# Designing a minibinder against HPr

The target is the phosphocarrier protein HPr from Eubacteriales.

Target sequence: MQETFEFVVSNPMGLHANIADQLARTASLYQSDFTLNYDGRTVNLKSVMGVISLGVPQKARLSIVVSGDDAKAGIAALTKKIQELAL

Starting minibinder: MSVAERVRAALRRVRSVLERAVEEANSGAETLREMARELKENAAWLRRFMESVADEIDEETRGHLAGRLHSLEYAHRLIKREAAEQ

In silico complex, binder last:
Amino acid sequence: MQETFEFVVSNPMGLHANIADQLARTASLYQSDFTLNYDGRTVNLKSVMGVISLGVPQKARLSIVVSGDDAKAGIAALTKKIQELAL
Amino acid sequence: MSVAERVRAALRRVRSVLERAVEEANSGAETLREMARELKENAAWLRRFMESVADEIDEETRGHLAGRLHSLEYAHRLIKREAAEQ
């Protein structure tokens, strides 16, 4: 199963370390692979270091590809976390 | 250089440092200790840069720089811990 989610970052500090950590922790609850795509670059969303190295700013358009047997549940949880963080 | 050009240069510098930290994360202790020092030095440099331009940038730019500073500090703590575990 493969699911894709796109969003625009509204957080003034972008995907900084605290945000990246929360997203990685959420993604790590699922067996699926989570790939974050930004500006032609890809990283494992479960890797905080990978995510922060992208330097994702406010207003950036991102896509996240989730692949695995629990991908649908994973996307749902990630979407909820993004809303909770007001990201 | 204009403030905008200086900000873009600072962001490129920080991205480069963080990308190298990712590439070196599985290295031996000596390499990790050097990376940790570089991350700490770049965090200090970025903090001073932000202070120097504080009255010349908007809130959006300040937010982006603050986010990168936070990320450098996080990476420093993580790499330092990995080095100590070698």
């Amino acid at each position: 199963m493969q699911e894709t989610f796109e969003f625009v970052v509204s957080n003034p500090m972008g995907l900084h370390a605290n945000i990246a950590d929360q997203l990685a922790r959420t993604a790590s609850l699922y067996q699926s692979d989570f790939t974050l795509n930004y500006d032609g670059r890809t990283v494992n969303l479960k890797s905080v270091m990978g995510v922060i190295s992208l330097g994702v700013p406010q207003k950036a358009r991102l896509s996240i590809v989730v692949s695995g047997d629990d991908a649908k549940a994973g996307i749902a949880a990630l979407t909820k976390k993004i809303q909770e963080l007001a990201l | 250089m204009s403030v905008a050009e200086r900000v873009r240069a600072a962001l490129r510098r920080v991205r480069s440092v963080l990308e190298r930290a990712v590439e070196e994360a599985n290295s031996g202790a000596e390499t990790l200790r050097e990376m940790a020092r570089e991350l700490k030095e770049n965090a200090a440099w970025l903090r001073r840069f932000m202070e120097s331009v504080a009255d010349e940038i908007d809130e959006e730019t300040r937010g982006h720089l603050a986010g990168r500073l936070h990320s450098l500090e996080y990476a420093h703590r993580l790499i330092k811990r990995e080095a100590a575990e070698q």

Every structure and binding effect here comes from modeling, and none has been tested by experiment.

## Binder helices 1 and 3

We begin with Y74H, in binder helix 3, and predicted binding is weaker. The tyrosine reaches target A17 and V48, whereas histidine keeps only A17. A smaller, more polar ring probably covers this hydrophobic patch less well.

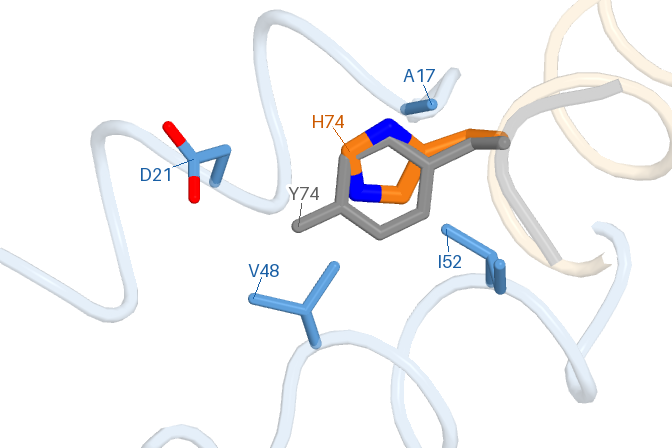
Y74H beside target A17, D21, V48 and I52, with the old side chain gray, the new one orange and target residues blue. Each close-up shows one of several predicted models, with close polar atoms joined by dashes; the text counts only contacts that most of the models share.

Next, R15E in helix 1 gives a poorer predicted binder. It turns a like-charge encounter with target R41 into a salt bridge, and binder R68 gains a hydrogen bond to the target's G55 backbone. But the arginine's packing against R41 goes, as does binder L18's contact with target I52. Perhaps an exposed salt bridge cannot repay those losses.

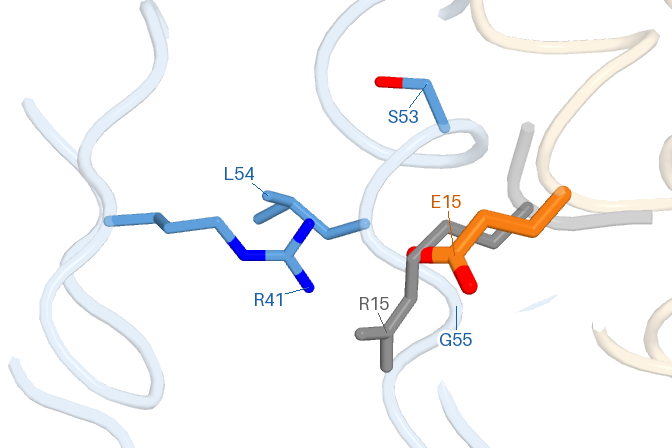
R15E with target R41, S53, L54 and G55.

With G67A, the design is far less likely to bind, by the model. The glycine only grazes target M13 and H16, and with alanine the complex has no reliable placement. Helix 3 may pass too close here to fit a methyl group.

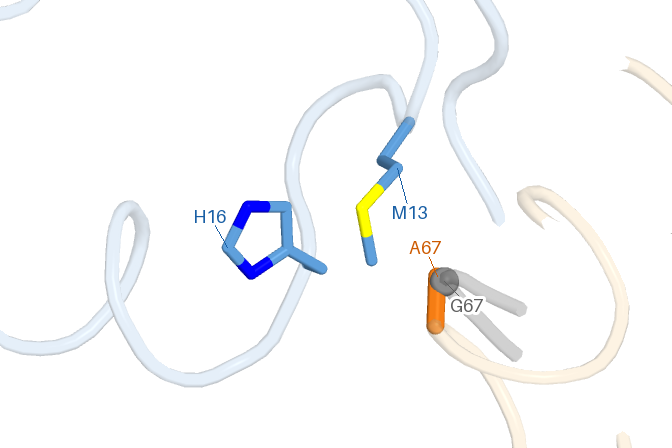
G67A with target M13 and H16.

A21Y, in helix 1, makes predicted binding much weaker. The alanine just brushes target M49, and the tyrosine variant finds no convincing fit, plausibly because the ring lacks room.

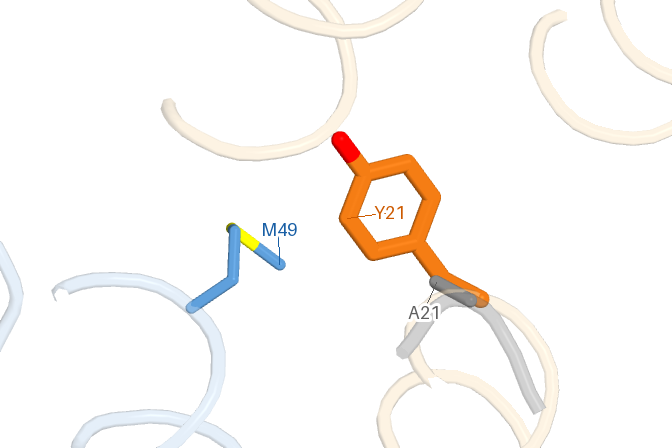
A21Y with target M49.

Now G67S, a poorer predicted binder. Serine touches target M13 and hydrogen-bonds to its backbone, while binder E60 loses its packing against target K59. The hydrogen bond may partly offset the crowding, which would explain why serine costs less than alanine.

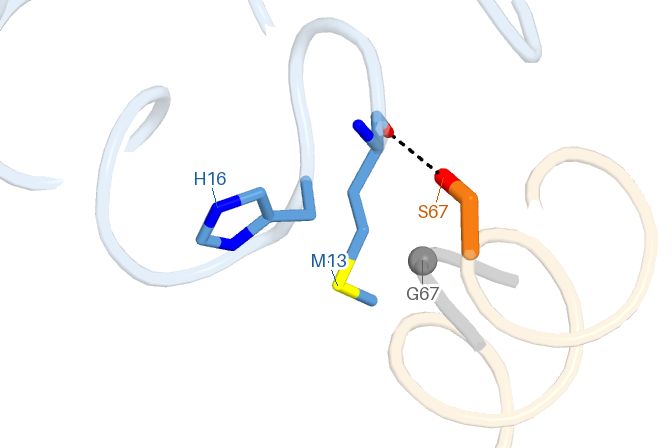
G67S with target M13 and H16.

The combined step R15T/L18R/A21V leaves predicted binding far weaker. Originally these residues meet target R41, I52 and S53, and, faintly, M49; now the model cannot settle on a complex. Putting a charge against I52 is a reasonable suspect, but we cannot separate the substitutions.

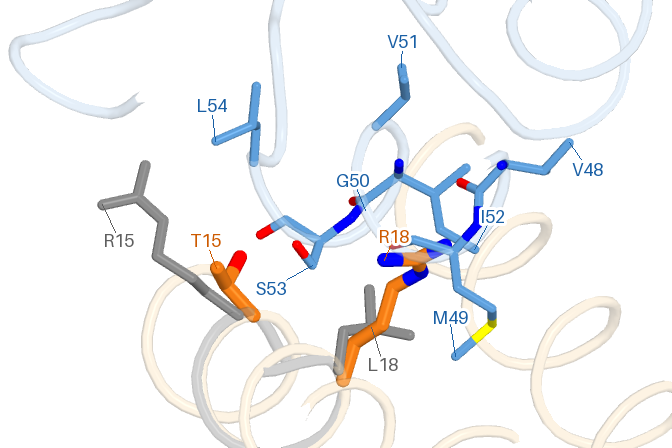
R15T and L18R, laid onto the earlier design's pose, with target residues V48 through L54.

R15L/L18H/S71M likewise makes a much poorer predicted binder. Binder L18 and S71 both rest against target I52, and the variant has no dependable binding arrangement. Changing both neighbors of I52 may spoil the fit, though R15L could also contribute.

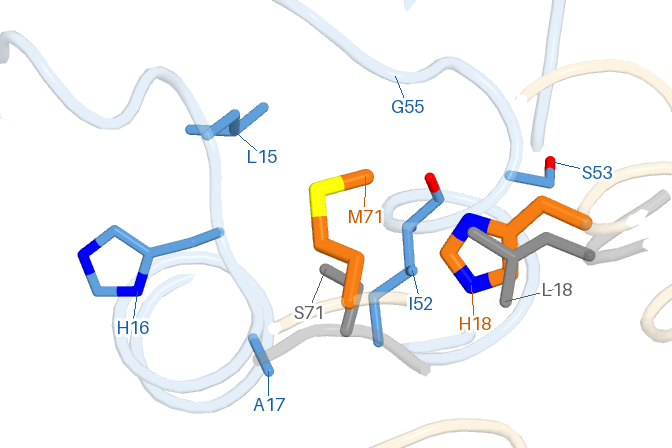
S71M and L18H with target L15, H16, A17, I52, S53 and G55.

For G67P, predicted binding is much weaker, and no trustworthy complex emerges. Proline adds bulk beside target M13 and H16 and also tends to disrupt helices. After all these steps, the starting design remains the current lead.

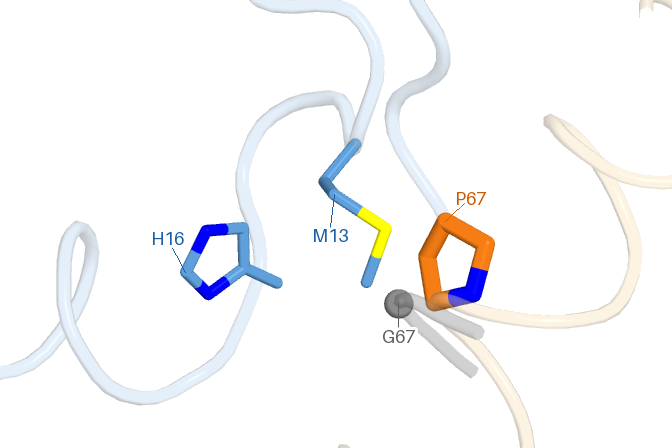
G67P with target M13 and H16.

## The target helices around A17 and M49

S71N is more likely to bind, by the model, and becomes the current lead. Asparagine keeps serine's contact with target I52 and adds a hydrogen bond to the target's A17 backbone, presumably thanks to its longer reach. Binder R68 also gains a hydrogen bond to the target's G55 backbone, although binder R15 and E60 lose packing against target R41 and K59.

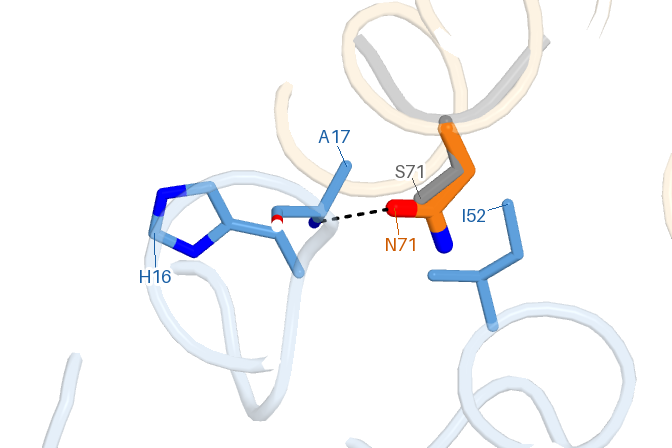
S71N with target H16, A17 and I52.

One helical turn along, A75S weakens predicted binding. Both residues touch target M49, so the contacts do not explain the difference. A hydroxyl may simply suit methionine's greasy side chain less well.

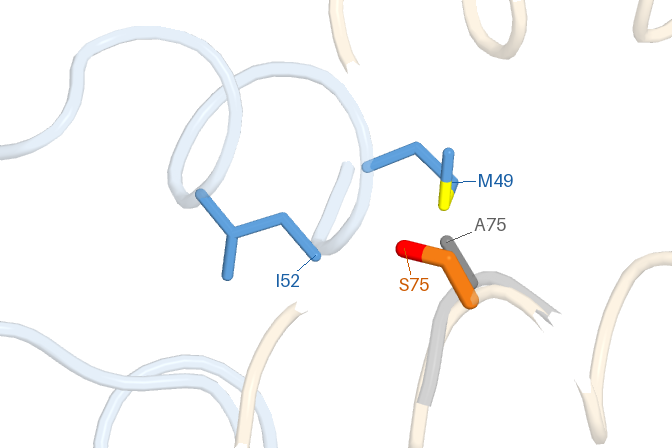
A75S with target M49 and I52.

V22H, in helix 1, leaves predicted binding about the same. Valine touches target M49, and histidine extends to G50 and S53 as well. The wider contact brings no clear benefit, so we keep valine.

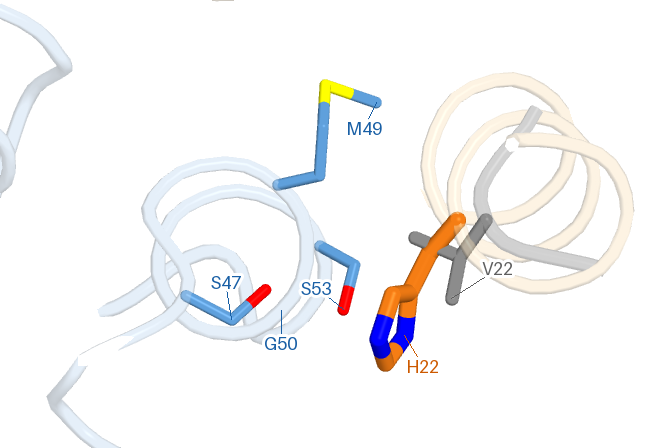
V22H with target S47, M49, G50 and S53.

Y74V produces a far poorer predicted binder. Like histidine earlier, valine holds target A17 but loses V48. New packing of binder R15 against target R41, and binder H70 against A17, does not compensate. Both results suggest that position 74 needs a large side chain to span the patch.

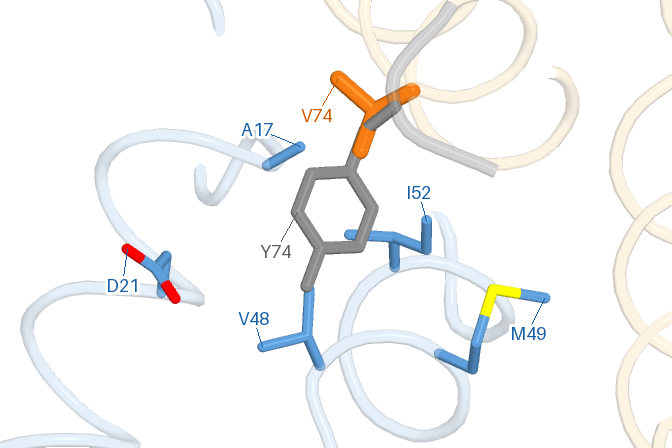
Y74V with target A17, D21, V48, M49 and I52.

## The target loops and their neighboring helices

With H64N, predicted binding is stronger, and this is now the current lead. Asparagine preserves histidine's contact with target P57 and adds a hydrogen bond to the Q58 backbone. Binder E60 also meets target Q58, through packing and a backbone hydrogen bond. The smaller amide seems to let this end of helix 3 settle against the loop.

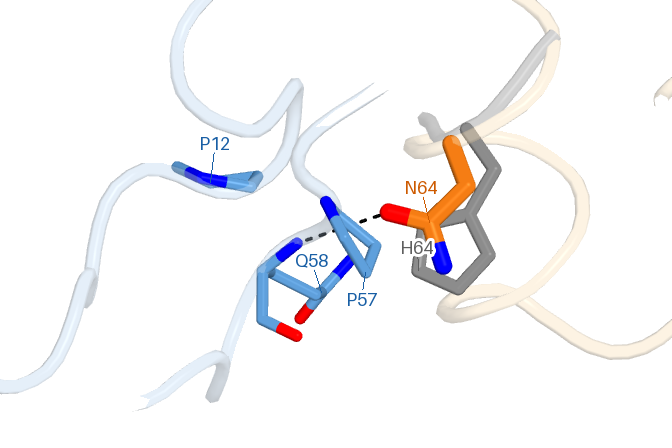
H64N with target P12, P57 and Q58.

L18I makes no appreciable difference to predicted binding. Either residue lies against target I52 and S53, as we might expect of similar hydrophobic side chains. Binder Y74 picks up target M49, but the current lead keeps leucine.

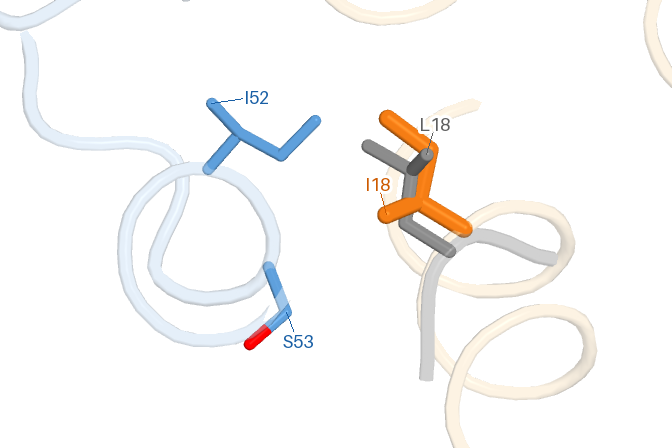
L18I with target I52 and S53.

After A66G, the design is about as likely to bind, by the model. Alanine's contact with target M13 fades to a graze, suggesting that it contributes little. Alanine stays.

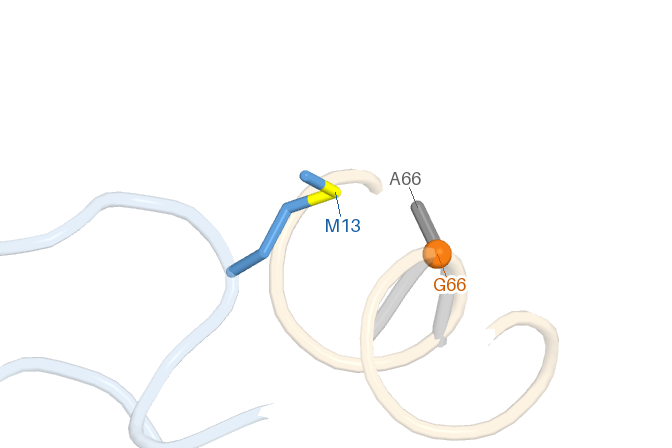
A66G with target M13.

N71L gives a much poorer predicted binder. Leucine touches target H16, A17 and I52, but cannot make asparagine's hydrogen bond to the A17 backbone. Binder A66 loses target M13, while binder R15 regains packing against R41. Covering a backbone polar group without offering it a partner is probably costly.

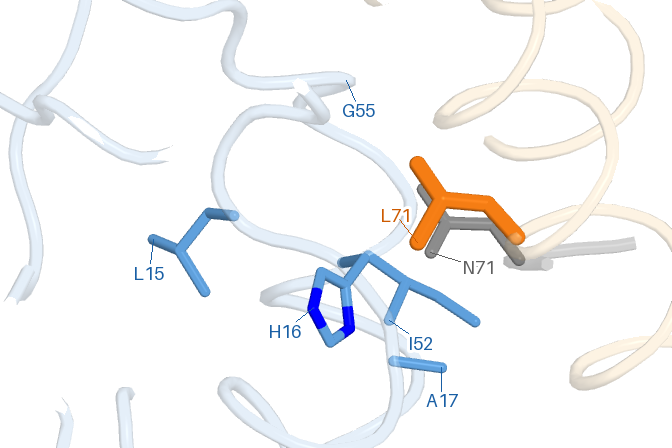
N71L with target L15, H16, A17, I52 and G55.

Predicted binding holds roughly level with R68S. Arginine lies against target G55 and hydrogen-bonds to its backbone, while serine makes no lasting target contact. That hydrogen bond therefore looks dispensable, although the current lead retains arginine.

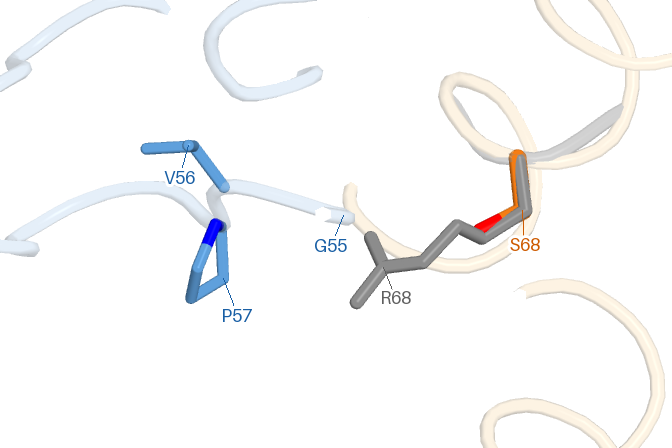
R68S with target G55, V56 and P57.

## Helix 3 across target H16, A17 and M49

E30N/H70N/L78F is a better predicted binder and becomes the current lead. Position 30, in helix 2, has no persistent target contact before or after. At binder position 70, asparagine gives up target M13, keeps H16 and hydrogen-bonds to the backbone of target A17 and N18. F78 rests on target M49 as leucine did, and binder Y74 and I79 now join it. Both the new hydrogen bonds and the fuller enclosure of M49 could help, but no variant isolates any of these substitutions.

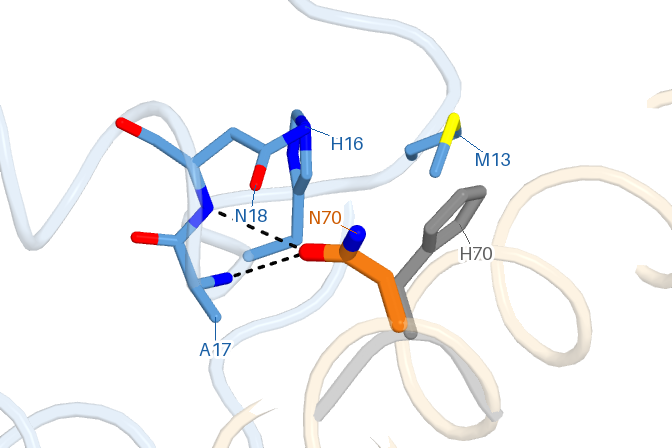
H70N with target M13, H16, A17 and N18.

With N71I, the design is less likely to bind, by the model. Isoleucine touches target H16 and I52 but forfeits the A17 hydrogen bond, and binder N70 loses its bond to the target's N18 backbone. Added packing of binder N70 against M13, and binder Y74 against I52, does not make up for this. As with leucine, hydrophobic bulk seems a poor exchange for the amide.

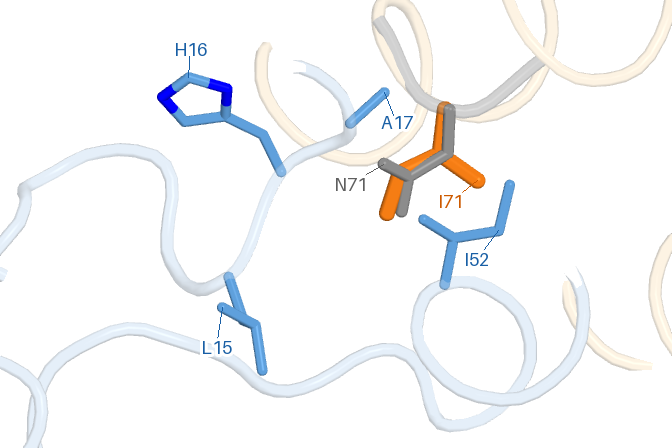
N71I with target L15, H16, A17 and I52.

## The whole interface

The best design carries E30N/H64N/H70N/S71N/L78F. It is a far better predicted binder than the start, and its interface is modeled with confidence.

Final minibinder: MSVAERVRAALRRVRSVLERAVEEANSGANTLREMARELKENAAWLRRFMESVADEIDEETRGNLAGRLNNLEYAHRFIKREAAEQ

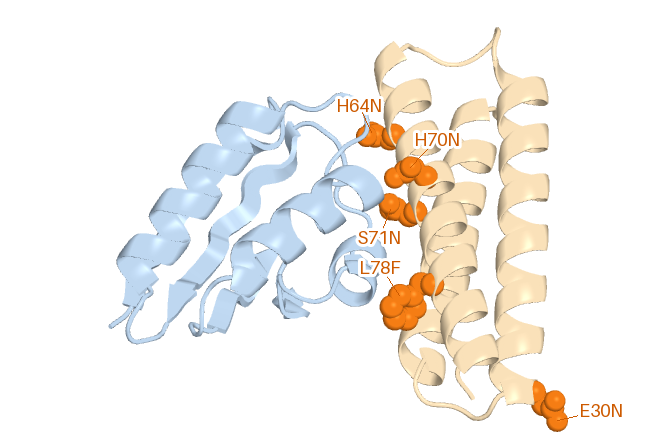
The final complex, with the target pale blue, the binder pale orange and side chains that differ from the start as orange spheres.

So what does this target want? The predictions favor a helix that offers short amides to its exposed backbone: binder N64 to target Q58, and binder N71 to target A17. Binder N70 fits that pattern at target A17 and N18, though it was tried only in combination.

They also favor hydrophobic cover over target V48, M49 and I52. That means a large aromatic at binder position 74, alanine over serine at 75, and leucine or isoleucine at 18, with F78 and I79 helping to surround M49. Binder positions 22, 66 and 68 each tolerate the replacement tried.

Finally, the predictions favor glycine at binder position 67, and argue against a bulky ring at 21, a smaller side chain at 74, and leucine or isoleucine at 71. Even pairing binder position 15 with target R41 by charge weakens predicted binding, so a new contact has to be weighed against what it displaces.